# Nanobody substitutions against a GIY-YIG domain-containing protein

The target was a bacterial GIY-YIG domain-containing protein.

Target sequence: MLGPFLLKYHHMFVNSSSTGAFILSRNGRSADYVGASADDLVGTLGRFARQSDYRYFWFVEARSDREAAEIEQTWLHRYRPSDNPSRSSALHGSGWRCTIEGCPTCALATSVR

Starting nanobody, numbered sequentially along the chain: EVQLVESGGGVVQPGGSLRLSCAASGFTISSYAMYWYRQAAGIERELIAAIMRSGSISYVDSVKGRFTISRDNSENTMYLQMNSLRAEDTGLYYCARLNPGGGFGAREEEFFSWGQGTLVTVSS

The predicted pose of the binder on its target:
């Protein structure tokens, strides 16, 4: 992943028509939000720049919508961002499985029984 | 081996012009996003201009209309034409190549290959 960068400069780092996953942050050190975008990563980041209080971002370009979604799920499990809905901890119909060694999200899911 | 060598810095009066060069070796310059950064004394490096793999060009507001980034793929060299120079443009100018990879918490310096910089001094 690349970052942290200032969100207002997203257009200087992200290619037009890019697919990828991203992390947003207010302080440039903590993952506050995780998302993905197909074919409009630069536009998605631009909307957050105008309509949110996030100031920093990390990103990765992905080769496909599926790869971007898999990266998003990995980051949701690994970083557990405070601003994402709790539904982000569950995967249905995607075929994705967590492979994170010592994953805190998977550990919590098994302990809630 | 990736190398970036900046040149063209010097002392110039306010309102003057300089052209900086960034000679790249060990990679094809058009295959990477390339950047100009500058660093004034006591301040962190500051992004000023970018040229993307596609050829798309962007500037920060403080240099828009005064600076022009370009590249010559046959010479494997990037340029920064600086016009209407001001005292606040004084600093060490770096070219940088954006590298893939890095983890959460990595520093910005880890995502770039850097040159050693060329000094620009704008003074009367």
């Amino acid at each position: 992943m690349l970052g942290p960068f200032l969100l207002k400069y997203h257009h200087m780092f992200v290619n037009s028509s890019s697919t990828g996953a991203f992390i947003l942050s207010r302080n440039g050190r903590s993952a506050d939000y995780v998302g993905a975008s197909a074919d409009d990563l630069v536009g998605t980041l631009g909307r957050f720049a105008r309509q949110s209080d996030y100031r920093y971002f990390w990103f990765v370009e992905a080769r496909s919508d599926r790869e971007a979604a898999e990266i998003e799920q990995t980051w949701l499990h690994r970083y557990r961002p405070s601003d994402n809905p709790s539904r982000s901890s569950a995967l249905h119909g995607s075929g994705w499985r967590c492979t994170i060694e010592g994953c805190p999200t998977c550990a919590l899911a098994t302990s809630v029984r | 081996e990736v190398q970036l060598v900046e040149s063209g810095g010097g002392v110039v009066q306010p309102g003057g012009s300089l052209r900086l060069s960034c000679a790249a070796s060990g990679f094809t310059i058009s295959s990477y996003a390339m950047y100009w950064y500058r660093q004034a004394a006591g301040i962190e490096r500051e992004l000023i201009a970018a040229i993307m793999r596609s050829g798309s060009i962007s500037y920060v507001d403080s240099v828009k209309g005064r600076f022009t980034i370009s590249r010559d793929n046959s010479e494997n060299t990037m340029y920064l034409q600086m016009n209407s120079l001001r005292a606040e443009d004084t600093g060490l100018y770096y070219c940088a190549r954006l590298n893939p990879g890095g983890g959460f918490g990595a520093r910005e310096e880890e995502f770039f290959s850097w040159g050693q910089g060329t000094l620009v001094t704008v003074s009367s």

All structures and outcomes described here are computed predictions, and none has been tested by experiment.

## CDR3 and the target's N-terminal loop

The first candidate carried A106F in CDR3, where the alanine lay at the edge of target G3 and P4. In terms of predicted binding, A106F made the nanobody inferior to its parent, the starting design. The variant could not be placed confidently on the target, perhaps because there was little room for a phenyl ring.

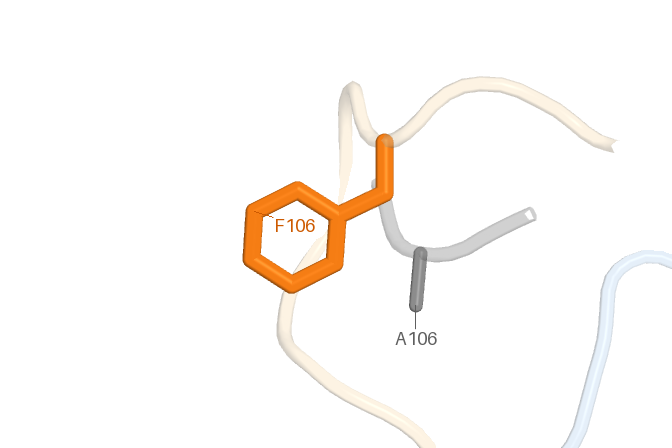
A106F, with the old side chain gray and the new one orange; target residues, blue in other close-ups, are too distant to be drawn. In every panel, a dashed line is a polar contact in that particular model; the discussion ignores those that don't recur across predictions.

F111L replaced a CDR3 phenylalanine that rested against target L2 and G3. Benchmarked against the parent, it ranked higher for predicted binding and became the new parent. The leucine lay along target G3, P4 and F5. Elsewhere, binder L98 reached target F5, binder F112 reached target F13, and the backbone of binder G103 hydrogen-bonded to target W58. A smaller hydrophobic side chain may have let CDR3 settle more closely.

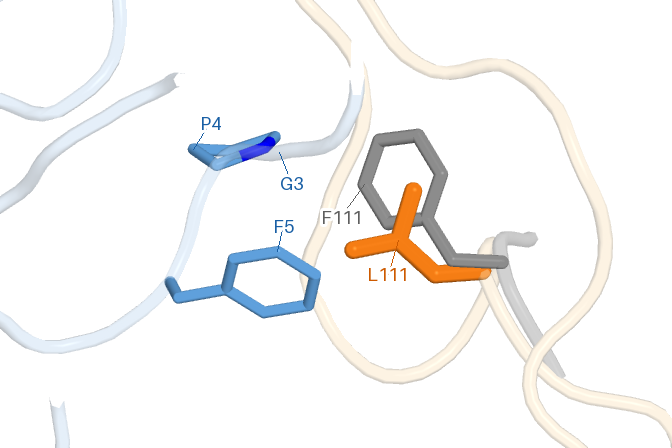
F111L beside target G3, P4 and F5, with the old binder laid onto the new pose.

F104Q/E108Q changed two CDR3 residues: F104 nestled among target I23, R29, A31, W58 and Y79, while E108 grazed target P4, F5 and F13. When binding was modelled, the result was a large loss relative to the parent. No reliable complex emerged. Putting a polar amide into a largely hydrophobic site was a plausible cause, although the two substitutions were not separated.

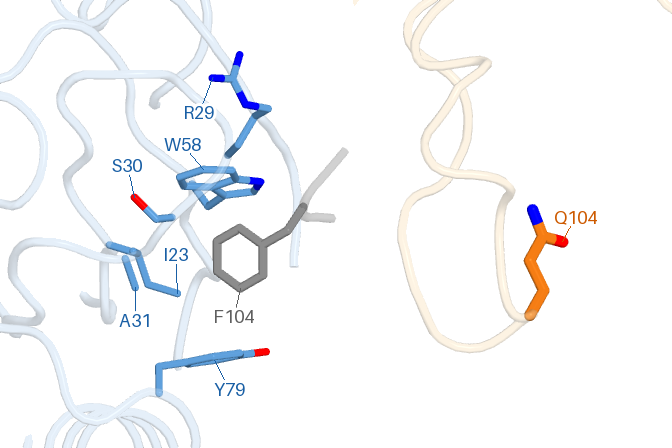
F104Q laid onto the parent's pose, with target I23, R29, S30, A31, W58 and Y79.

A106G removed the methyl group from a residue that only brushed target P4. For binding, the substitution was predicted to make the nanobody superior to its parent, and it was carried forward with F111L. The glycine made only glancing contact with target P4 and G28, so contacts did not explain the gain. Together with A106F, the result suggested that this turn benefited from minimal bulk or greater backbone freedom.

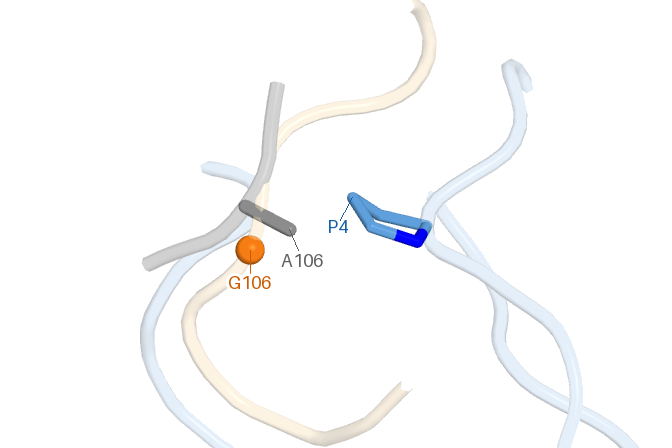
A106G beside target P4.

G101V added a side chain to a CDR3 glycine on the fringe of target M1 and L2. Compared with the parent, the variant ranked far lower for predicted binding, and its position on the target was uncertain. Valine branches right next to the backbone, which may have restricted the shapes available to the loop.

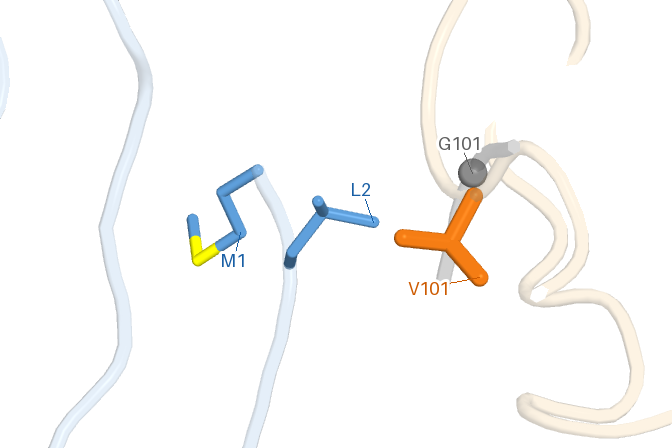
G101V laid onto the parent's pose, near target M1 and L2.

G103L/R107V altered two lightly engaged CDR3 residues, G103 near target M1, G3 and W58, and R107 near target P4. The computed effect on binding was a large loss relative to the parent, with no dependable binding geometry. Crowding by the leucine or removal of the arginine's charge could each have contributed.

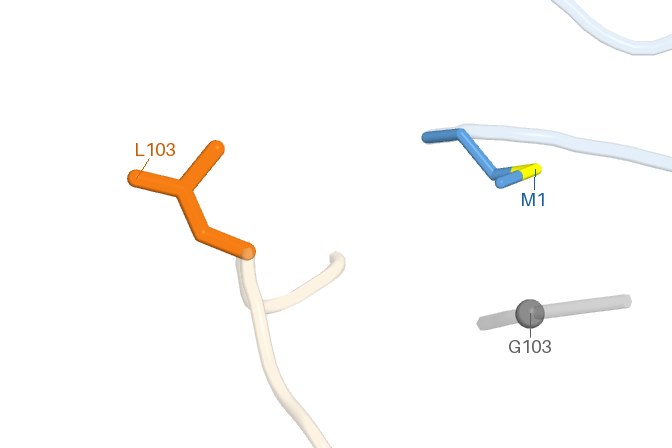
G103L laid onto the parent's pose, near target M1.

## CDR1 at the target helix, and the middle of CDR3

Y35H replaced a CDR1 tyrosine that hydrogen-bonded to the backbone of target M12 and leaned against target F13, both in a helix. In terms of predicted binding, it made the nanobody far inferior to the parent. The model found no convincing placement. Histidine is aromatic and can form hydrogen bonds, but it probably could not reach as far as the tyrosine hydroxyl.

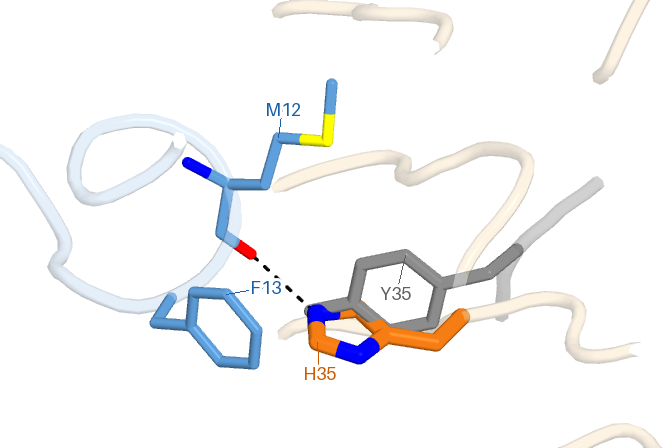
Y35H beside target M12 and F13.

F104I/L111I put isoleucine at two CDR3 positions. In the parent, F104 contacted target I23, R29, S30, A31, W58 and Y79, and L111 contacted target G3 and F5. Set against that parent, the candidate ranked far lower for predicted binding and could not be positioned reliably. Both sites stayed hydrophobic, so shape probably mattered at one or both.

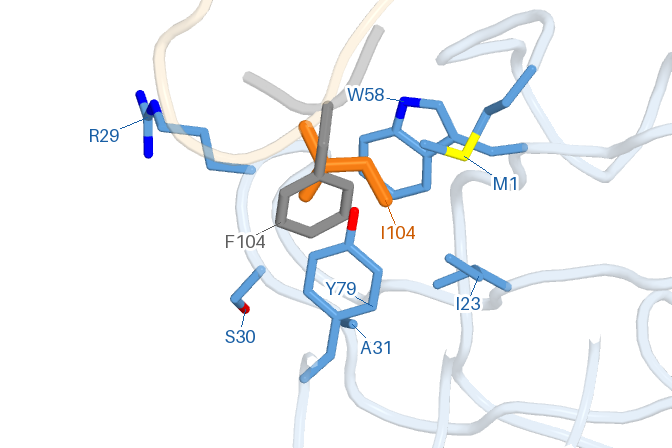
F104I among target M1, I23, R29, S30, A31, W58 and Y79.

Y35T exchanged the tyrosine at target M12 and F13 for another hydroxyl-bearing residue. Modelling its binding gave a large loss relative to the parent and no trustworthy complex. Threonine holds its hydroxyl close to the backbone, so it presumably could neither span the gap to target M12 nor replace the ring against F13.

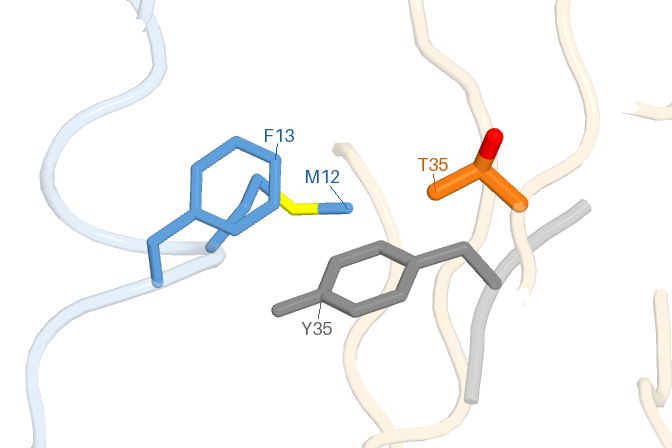
Y35T beside target M12 and F13.

G103L next appeared alone, at the glycine that skimmed target M1, G3 and W58. As a binder, this candidate was predicted to be far inferior to the parent, and its placement was unresolved. The leucine was therefore enough to cause a large loss without R107V. This part of CDR3 may have needed glycine's small size or its unusual backbone angles.

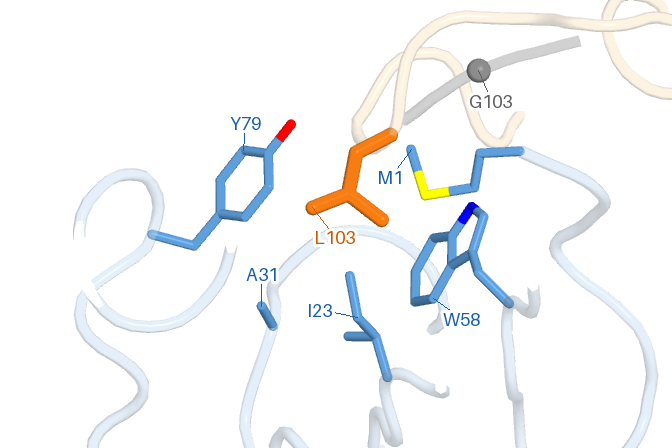
G103L with target M1, I23, A31, W58 and Y79.

F104P replaced the aromatic ring lodged among target I23, R29, S30, A31, W58 and Y79. Benchmarked against the parent, it ranked far lower for predicted binding. Proline still touched most of that site, along with target M1. Binder G101 and G105 gained backbone hydrogen bonds to target M1 and R29, respectively, and binder L98 met target L2, but binder Y35 lost its bond to target M12. The added contacts apparently could not make up for that bond and the missing aromatic surface.

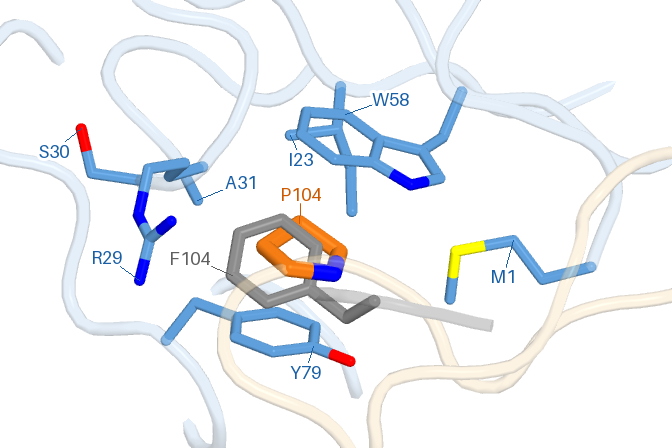
F104P among target M1, I23, R29, S30, A31, W58 and Y79.

Y35V placed a small hydrophobic residue where tyrosine had engaged target M12 and F13. For predicted binding, the result was a loss relative to the parent. Valine made no hydrogen bond and only grazed target F13, which probably accounted for some of the loss. Binder V60 also lost contact with target Y9, and binder R107 approached the similarly charged target R29. The contacts did not explain why valine cost less than histidine or threonine.

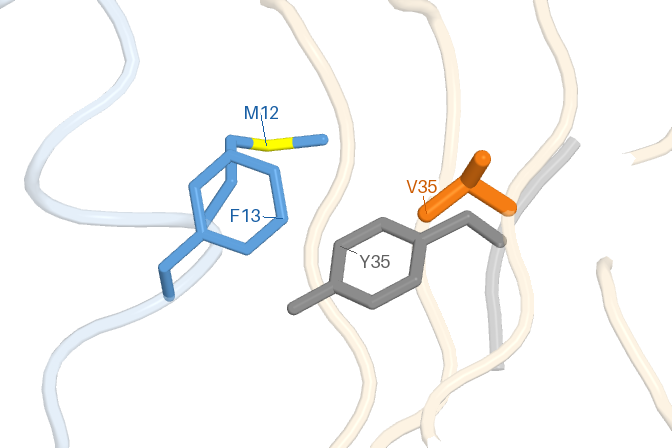
Y35V beside target M12 and F13.

## CDR2 at the helix, and the flanks of CDR3

M52Q changed a CDR2 methionine that lay against target F13. In terms of predicted binding, it left the nanobody about on par with the parent, and it was not carried forward. Glutamine hydrogen-bonded to the backbone of target M12, apparently an even trade for the nonpolar contact.

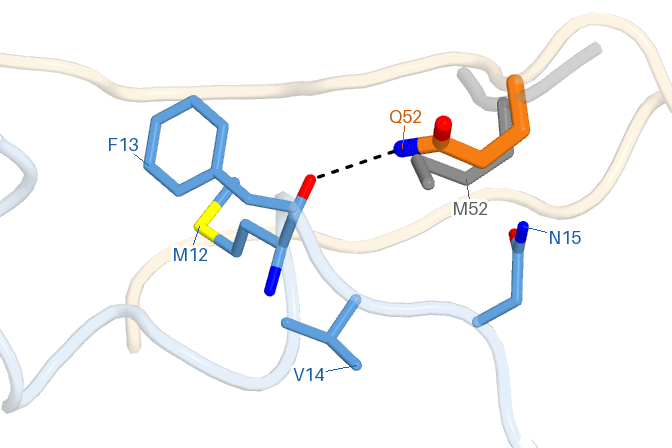
M52Q beside target M12, F13, V14 and N15.

G103Q/L111Y changed the glycine bordering target M1, G3 and W58 and the leucine lying on target G3 and F5. Compared with the parent, the candidate ranked lower for predicted binding. Q103 only brushed target M1, while Y111 contacted target L2 and G3 and hydrogen-bonded to the G3 backbone. Binder M52 and L98 gained contacts with target M12 and L2, respectively. Losing the glycine, or the contact between position 111 and target F5, may have outweighed these additions.

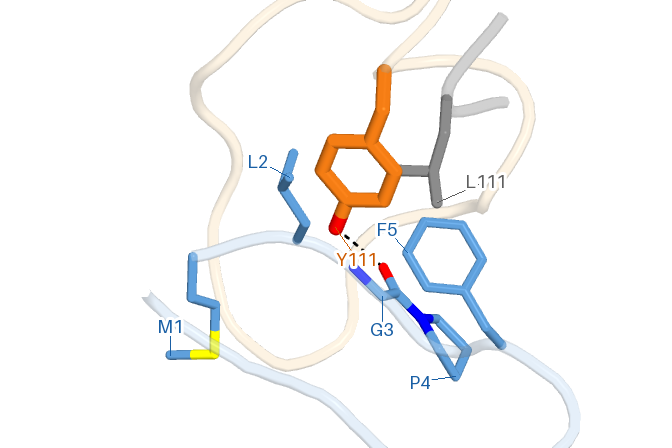
L111Y beside target M1, L2, G3, P4 and F5.

G101Q put a long polar side chain on the glycine at the margin of target M1 and L2. When binding was modelled, the result was approximate parity, and the parent stayed unchanged. Glutamine touched the same residues just as lightly. Glycine was thus not essential here, and the trouble with valine more likely came from its branching near the backbone.

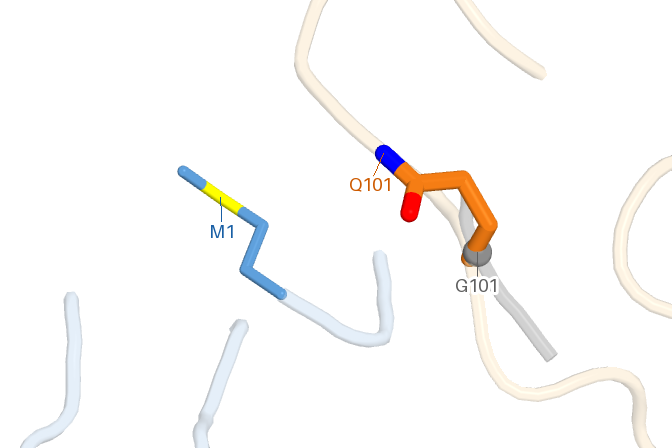
G101Q beside target M1.

L98Y enlarged a residue at the base of CDR3 that sat against target F5. The substitution was predicted to make binding far inferior to the parent's. No well-defined complex resulted, possibly because a rigid ring with a polar tip did not fit the space that leucine had occupied.

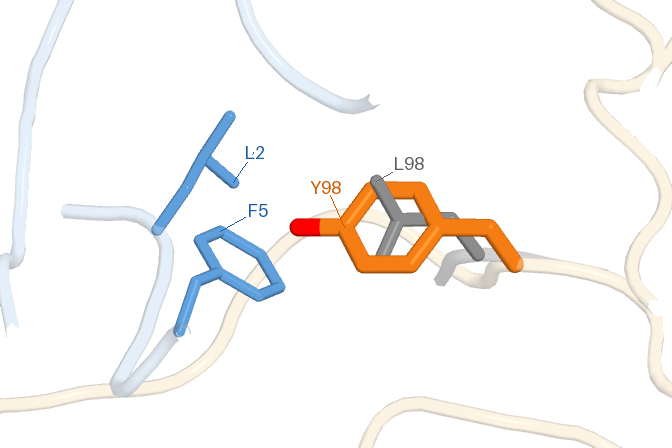
L98Y beside target L2 and F5.

M52R/L111N made two hydrophobic positions polar: the CDR2 methionine against target F13 and the CDR3 leucine against target G3 and F5. Benchmarked against the parent, the candidate ranked higher for predicted binding and was kept. R52 hydrogen-bonded to the backbone of target M12, and N111 bonded to that of target G3 while preserving contact with G3 and F5. Binder L98 also met target L2, and binder G102 formed a backbone-to-backbone hydrogen bond with target M1. Satisfying exposed backbone groups plausibly helped, but neither substitution could be credited alone.

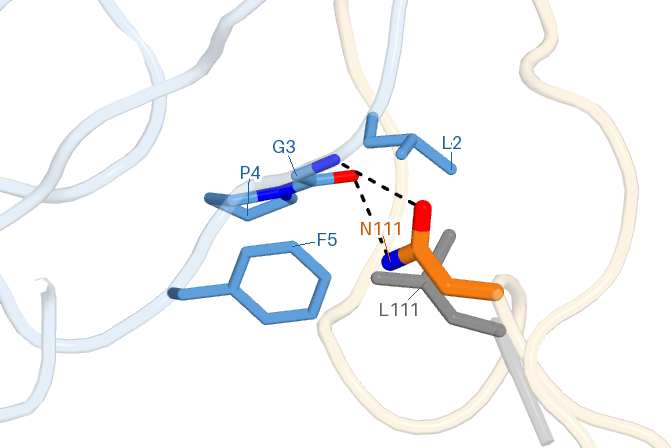
L111N beside target L2, G3, P4 and F5.

## The whole interface

The best design differed from the start by M52R/A106G/F111N and ranked far above it for predicted binding, with a confidently modelled interface.

Final nanobody: EVQLVESGGGVVQPGGSLRLSCAASGFTISSYAMYWYRQAAGIERELIAAIRRSGSISYVDSVKGRFTISRDNSENTMYLQMNSLRAEDTGLYYCARLNPGGGFGGREEENFSWGQGTLVTVSS

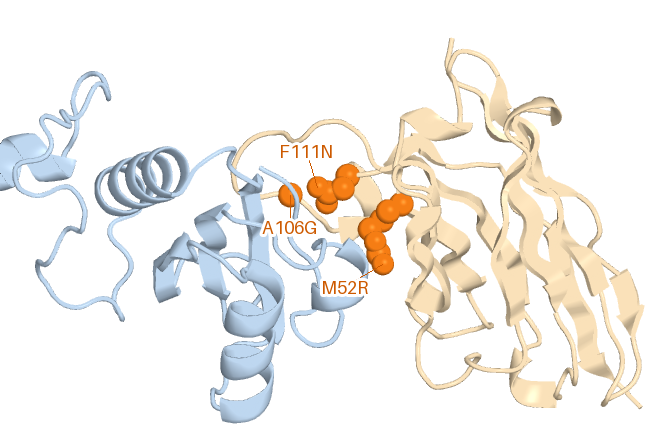
The whole final complex, with the target pale blue, the binder pale orange and the side chains that differ from the start shown as orange spheres.

The predictions favored two aromatic anchors on the binder. F104 occupied the site lined by target M1, I23, R29, S30, A31, W58 and Y79, while Y35 combined a hydrogen bond to the target M12 backbone with contact against F13. Every candidate that replaced either anchor fared worse. Around them, binder L47, S58 and V60 together covered target Y9, M12 and F13, and binder L98, E108 and F112 covered target L2, F5 and F13.

Within CDR3, the predictions favored glycine at binder positions 103 and 106, whereas position 101 accepted glycine or glutamine. Position 111 did best with a medium-sized side chain touching both target G3 and F5. The preferred combination paired asparagine there with arginine at binder position 52, each bonding to the target backbone.

The changes to avoid were smaller replacements for the anchors, bulk at binder positions 103 and 106, valine at 101 and tyrosine at 98. An added hydrogen bond did not by itself ensure better predicted binding, and the gains all came in candidates that kept both anchors and G103 intact.